# Fitting a helical minibinder to an ASCH domain

A binder for this site has to cover greasy side chains while accommodating the charged and polar ones beside them. The target, an ASCH domain-containing protein from Thermodesulfobacteriota, presents a mostly helical surface where leucines, alanines and a proline lie among lysines, a glutamate and neutral polar residues.

Target sequence: MARIPLEKALNWALSQAPQLKEGDCLDLLCKKRNRLVRIVKLKKGYRLEERGFFKEDHQAAELKELAKVLARLIAREFPRSHMLWAFKRRA

Starting binder, 83 residues: NEDELDAMLALMLVNILIKVAAKQLRENSSEEKRREIARKYIKQLRELRRSSAHLRGPLGEEIIRLATEWIEANSEVAGVSPQ

The two are predicted to dock like this:
Amino acid sequence: MARIPLEKALNWALSQAPQLKEGDCLDLLCKKRNRLVRIVKLKKGYRLEERGFFKEDHQAAELKELAKVLARLIAREFPRSHMLWAFKRRA
Amino acid sequence: NEDELDAMLALMLVNILIKVAAKQLRENSSEEKRREIARKYIKQLRELRRSSAHLRGPLGEEIIRLATEWIEANSEVAGVSPQ
Repeated sequence: MARIPLEKALNWALSQAPQLKEGDCLDLLCKKRNRLVRIVKLKKGYRLEERGFFKEDHQAAELKELAKVLARLIAREFPRSHMLWAFKRRA
Repeated sequence: NEDELDAMLALMLVNILIKVAAKQLRENSSEEKRREIARKYIKQLRELRRSSAHLRGPLGEEIIRLATEWIEANSEVAGVSPQ
């Protein structure tokens, strides 16, 4: 569990994602922990769970699509955040 | 511009993959483990190169060049084609 600057969240997640095993996930949360973006490693690709201002699920077939979706979700869910909680969770 | 964002993200990813792969190779001395790591990141870089083939201009060329150079440099360790 670590606090990271908002501007480093995308890079952190994309650095972790290639190392995930199926079922592992990465969580990004705002300070109050009431908004969440979760990346779940699937057998192929990734699922993103958005739980904050929006409650939607997204998919990404590979890292480049993951980057595009995640960049949008970080901006959408953490518009006023300076720091995020960043967690890597095993299945 | 979607194409510009696409290229910037792909460039970020190629540099991330190279950095992460380098770290994992430094942390592992076993020939078998190094082969596994090299194969994993060659696979990822091939996928990124393929999904970025439509990008034109200097950013697209840089993405392709960086991925291709890393694949070629590590293909022998991985025991795979340098393509």

The binder's first helix runs along target residues Leu10 to Gln19 and also meets Leu63, Lys64, Ala67 and Lys68. Its second helix reaches target Pro18, Glu62 and Lys64. Each trial mutates the parent sequence, meaning the best design so far. All structures and binding effects here are model predictions, not experimental findings.

## Trial 1: tyrosine in place of Leu17, glutamate in place of Leu48

Binder Leu17 rests against target Pro18 and Leu63, and binder Leu48 against target Lys64. According to the prediction, the two mutations make the binder much worse at holding the target. The model cannot place the variant reliably. A bulky ring or a charge where leucine used to fit could be responsible.

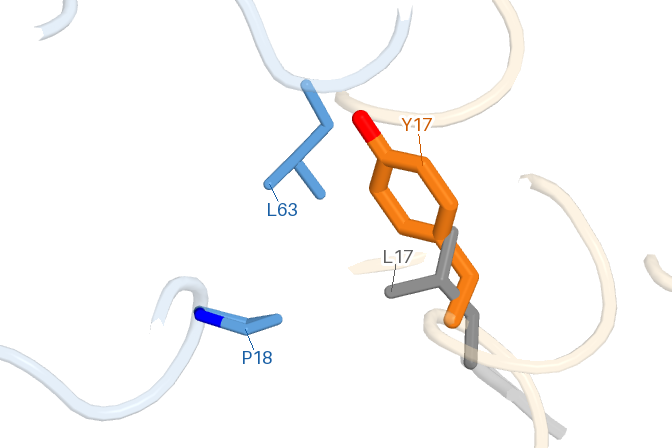
Tyrosine in place of Leu17 near target Pro18 and Leu63, overlaid on the parent's pose, with the old side chain gray, the new one orange and target residues blue. The close-ups each come from a single predicted structure, whose polar contacts are dashed; the text goes by what most predictions agree on, which may be fewer bonds.

## Trial 2: glutamate in place of Gln24

Binder Gln24 only grazes target Gln19. The variant's predicted interaction gains strength over the parent sequence, so Glu24 is carried forward. It too just brushes Gln19, and binder Lys40 loses its hydrogen bond to the target's Pro18 backbone. These contacts do not explain the gain.

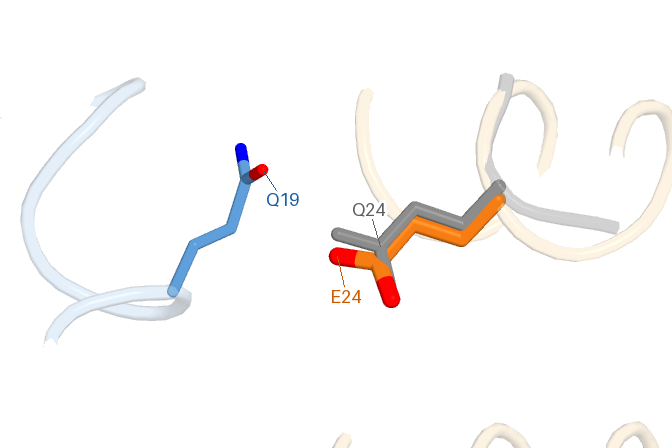
Glutamate in place of Gln24, beside target Gln19.

## Trial 3: glutamine in place of Glu24, phenylalanine in place of Leu55

Binder Glu24 skims target Gln19, while Leu55, in a binder loop, skims target Lys64. With these mutations, the binder is expected to bind far less avidly.

Gln24 hydrogen-bonds to Gln19, the binder's Lys40 bond returns and Phe55 leans on Lys64. However, Lys64 loses its salt bridge with binder Asp6 and its hydrogen bond with binder Ser52. The ring may disturb that lysine, though undoing the previous gain probably costs something too.

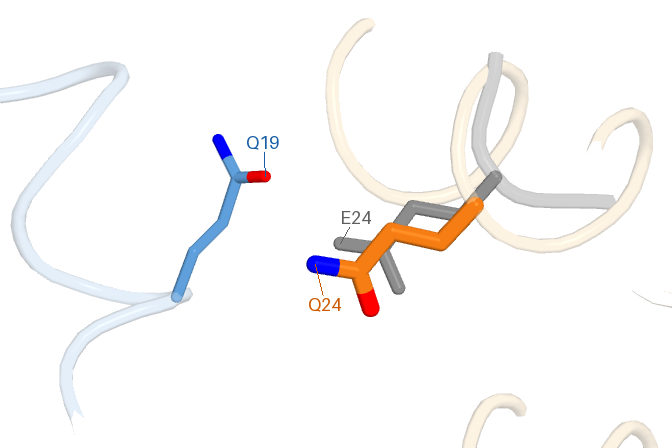
Glutamine in place of Glu24, beside target Gln19.

## Trial 4: proline in place of Ala10, lysine in place of Leu13

Binder Ala10 lightly touches target Lys64, and binder Leu13 nestles among target Leu14, Leu63 and Lys64. The computed strength of binding shrinks sharply, and no dependable arrangement emerges. Either mutation could be responsible: proline disrupts helical hydrogen bonding, and lysine brings charge into a greasy patch.

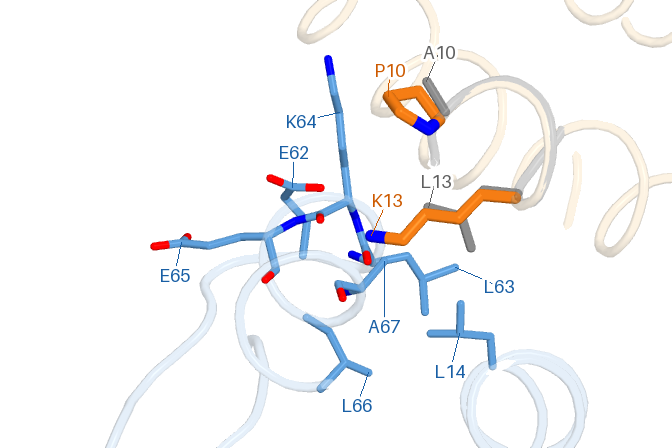
Lysine in place of Leu13 and proline in place of Ala10, overlaid on the parent's pose near target Leu14 and Glu62 through Ala67.

## Trial 5: arginine in place of Ser52

Binder Ser52 hydrogen-bonds to target Lys64. Arginine is predicted to make the binder much worse at holding the target, and its position on the surface becomes uncertain. A long, positive side chain plausibly crowds and repels the lysine.

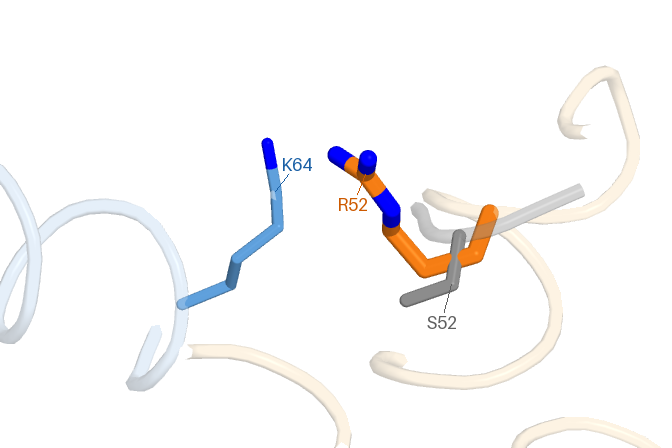
Arginine in place of Ser52, near target Lys64.

## Trial 6: glutamine in place of Asp6, aspartate in place of Leu48

Binder Asp6 forms salt bridges with target Lys64 and Lys68, while binder Leu48 lies against Lys64. The modelled interaction loses much of its strength against the parent sequence, with no trustworthy geometry. Glutamine cannot form salt bridges, and aspartate offers little surface for lysine's hydrocarbon stem, so both mutations are suspects.

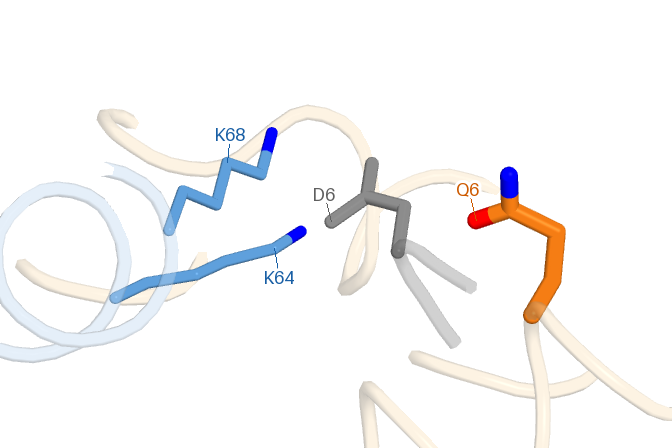
Glutamine in place of Asp6, overlaid on the parent's pose near target Lys64 and Lys68.

## Trial 7: isoleucine in place of Asp6

Here only binder Asp6, the partner of target Lys64 and Lys68, changes. With isoleucine, the model suggests, the binder may well bind far less avidly. It finds no convincing placement. This isolated mutation suggests that negative charge matters here and that a greasy side chain cannot substitute.

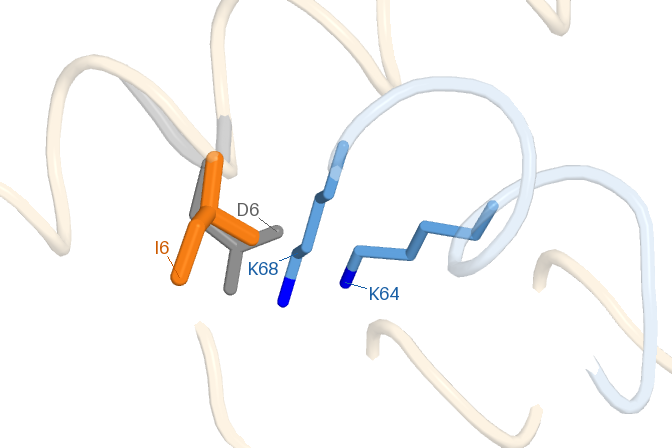
Isoleucine in place of Asp6, overlaid on the parent's pose near target Lys64 and Lys68.

## Trial 8: glutamate in place of Asp6, valine in place of Leu13

Binder Asp6 pairs with both target lysines, and binder Leu13 contacts target Leu14, Leu63 and Lys64. The predicted strength of binding grows, and both mutations enter the parent sequence.

Glu6 lies along Lys64 and keeps that salt bridge, losing the one to Lys68. Val13 retains only Leu63. Binder Gln44 now presses on target Pro18, while binder Ser52 lets go of Lys64. A longer acid and a smaller hydrophobe may seat the helix better, but their effects cannot be separated.

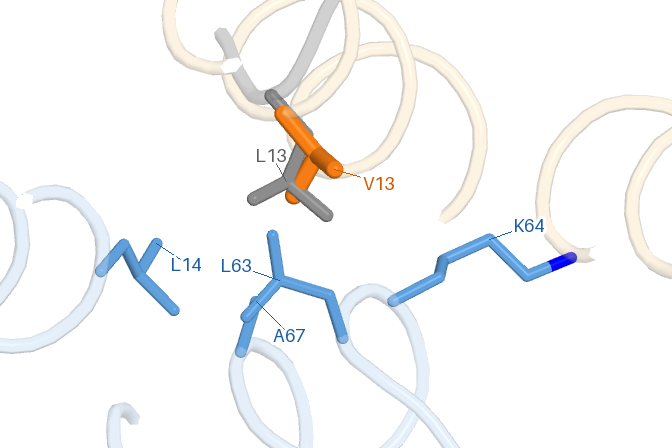
Valine in place of Leu13, among target Leu14, Leu63, Lys64 and Ala67.

## Trial 9: phenylalanine in place of Val13, tryptophan in place of Gln44

Binder Val13 touches target Leu63. Binder Gln44 rests on target Pro18 and hydrogen-bonds to its backbone. In the prediction, the pair leaves the binder much worse at holding the target, without a well-defined docking position. One or both rings may be too large for the space.

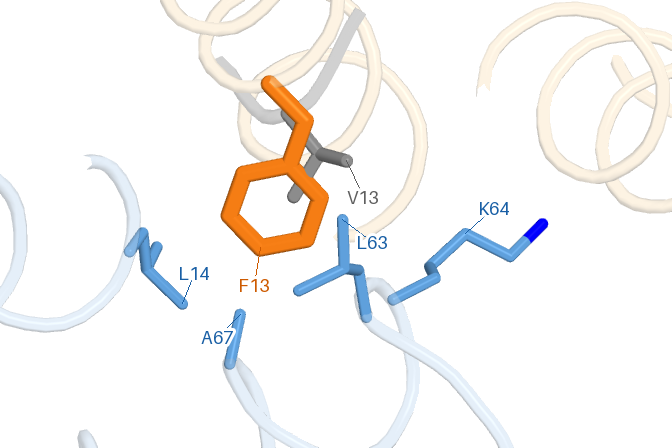
Phenylalanine in place of Val13, among target Leu14, Leu63, Lys64 and Ala67.

## Trial 10: aspartate in place of Leu9

Binder Leu9 covers target Ala67 and Lys68. The variant's computed interaction is far weaker than that of the parent sequence, and its orientation is unresolved. Although a lysine is nearby, this position seems to need nonpolar contact more than an opposite charge.

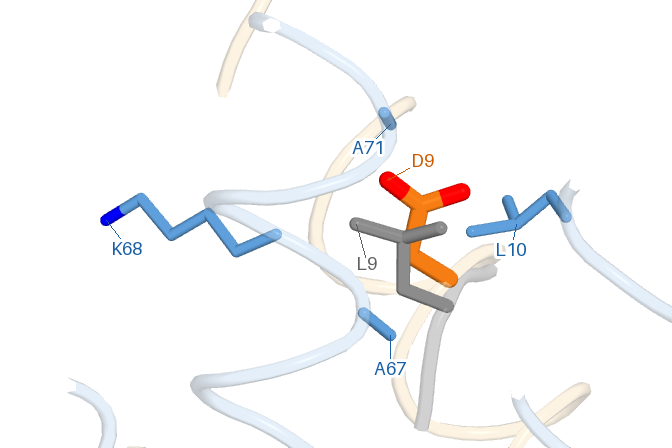
Aspartate in place of Leu9, overlaid on the parent's pose near target Leu10, Ala67, Lys68 and Ala71.

## Trial 11: tyrosine in place of Ser51

Binder Ser51 hydrogen-bonds with target Lys64, partly through backbone atoms. With tyrosine, the binder is expected to bind much less avidly.

Tyr51 lies against Lys64 without those bonds. Binder Val13 also gains contact with Lys64, but binder Glu6 abandons it for target Lys68, and binder Leu9 loses target Ala67. The ring appears to upset the arrangement around the lysine.

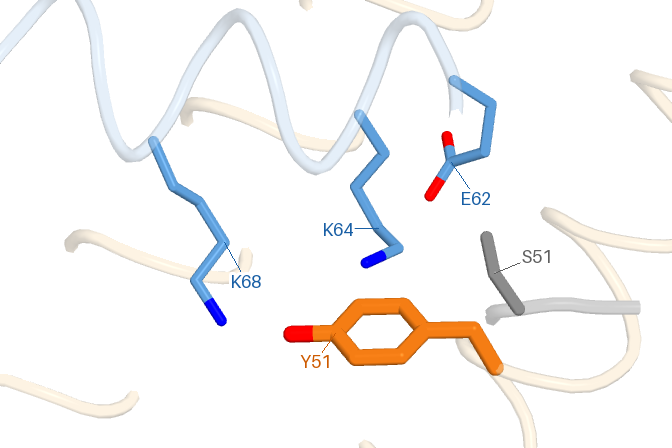
Tyrosine in place of Ser51, near target Glu62, Lys64 and Lys68.

## Trial 12: serine in place of Leu9, isoleucine in place of Val20

Binder Leu9 sits on target Ala67 and Lys68, and binder Val20 on target Ser15 and Gln19. Predicted binding strength shrinks greatly, and the complex cannot be modelled with assurance. Losing Leu9's greasy surface would fit the aspartate result, though the larger isoleucine may contribute.

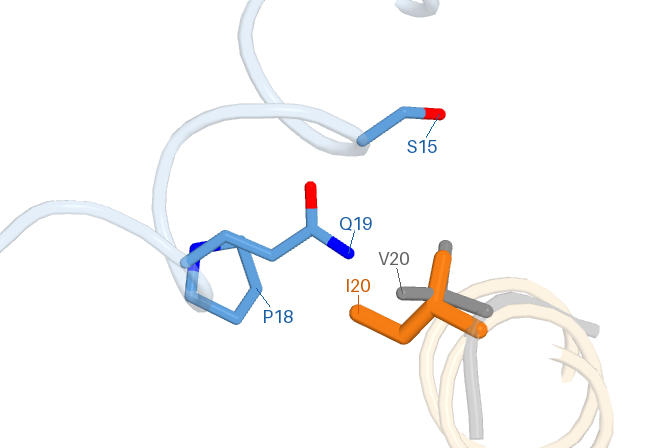
Isoleucine in place of Val20, near target Ser15, Pro18 and Gln19.

## Trial 13: asparagine in place of Val20, histidine in place of Gln44

Binder Val20 meets target Ser15 and Gln19, while binder Gln44 contacts target Pro18 and its backbone. According to the prediction, these mutations make the binder better at holding the target, and both are kept.

Asn20 hydrogen-bonds to the Ser15 backbone. His44 gives up the Pro18 hydrogen bond but spans Pro18 and target Leu63. Binder Tyr41 leaves Pro18, and binder Ser51 loses its backbone bond with target Lys64. The new polar bond, the compact ring or both could account for the gain.

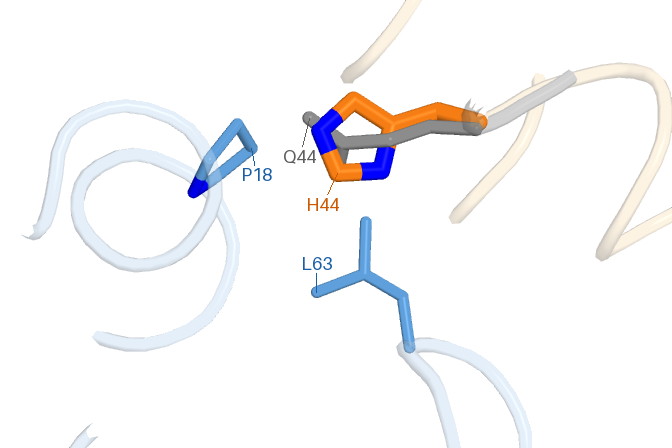
Histidine in place of Gln44, beside target Pro18 and Leu63.

## Trial 14: glutamine in place of Ser51

Binder Ser51 now only grazes target Glu62 and Lys64. The modelled interaction loses a great deal of strength against the parent sequence. Gln51 settles against Glu62, which hardly explains the drop. Together with the tyrosine result, it hints that this position prefers a small residue.

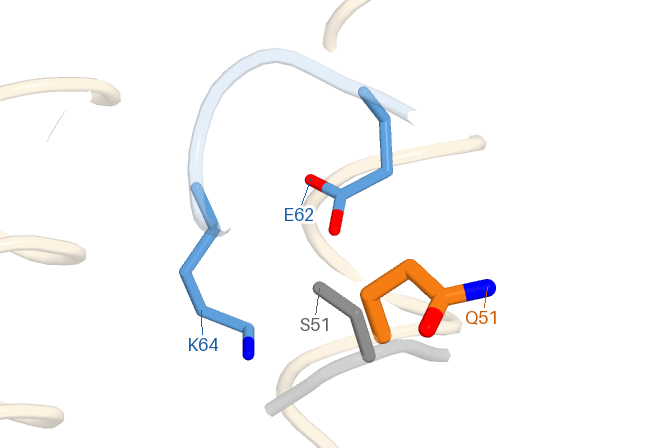
Glutamine in place of Ser51, near target Glu62 and Lys64.

## Trial 15: asparagine in place of Leu17, threonine in place of Asn20

Binder Leu17 bridges target Pro18 and Leu63, and binder Asn20 bonds to the target's Ser15 backbone. With these mutations, the binder is predicted to bind far less avidly, and no credible placement is found. Asparagine sacrifices greasy contact, while the shorter threonine may miss the backbone.

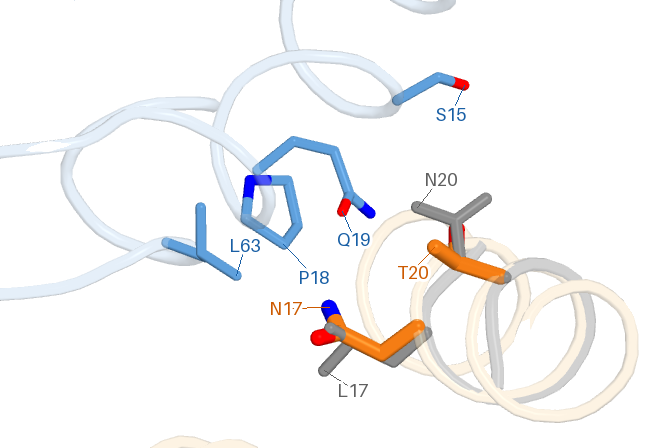
Threonine in place of Asn20 and asparagine in place of Leu17, overlaid on the parent's pose near target Ser15, Pro18, Gln19 and Leu63.

## Trial 16: valine in place of Ala22

Binder Ala22 makes no lasting contact with the target. The computed strength of binding persists at about the same level, so the parent sequence stays. Val22 also remains clear of the target, which probably explains the indifference, although binder Glu6 gains contact and a salt bridge with target Lys68.

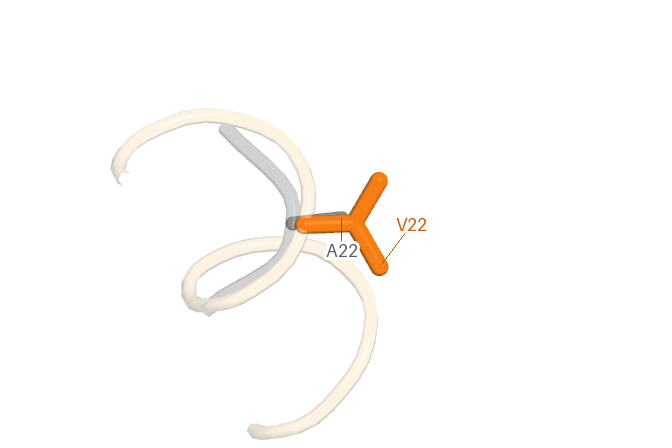
Valine in place of Ala22, with no target residue close enough to draw.

## What this target wants from a binder

The best design comes from trial 13 and carries Glu6, Val13, Asn20, Glu24 and His44. Its predicted binding is far better than the starting binder's, and its interface is modelled with confidence.

Final binder: NEDELEAMLALMVVNILIKNAAKELRENSSEEKRREIARKYIKHLRELRRSSAHLRGPLGEEIIRLATEWIEANSEVAGVSPQ

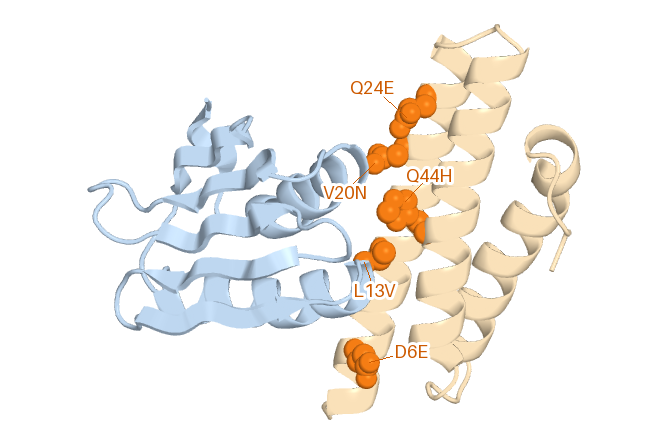
The final complex, with the target pale blue, the binder pale orange and side chains that differ from the start as orange spheres.

The predictions favor a nonpolar stripe on the binder's first helix: Leu9 on target Ala67 and Lys68, Val13 on Leu63, and Leu17 across Pro18 and Leu63. Binder Met12 and Ile16, never varied, extend it over target Leu10, Asn11, Leu14 and Ser15. Target Lys64 appears to want an acid at binder position 6, with binder Ala10 and Leu48 alongside.

The favored design also has Asn20 bonding to the target's Ser15 backbone and His44 covering target Pro18 and Leu63, a pair tested only together. Binder Glu47 rests on target Glu62, and binder Glu24 helps for reasons the contacts leave open.

The predictions argue against removing the acid at binder position 6, putting a polar residue at 9, enlarging 51 or placing arginine at 52. With less certainty, since these mutations came in pairs, they also discourage proline at 10, charge at 13 or 48, a polar side chain at 17, and large aromatic rings at 13, 17, 44 or 55.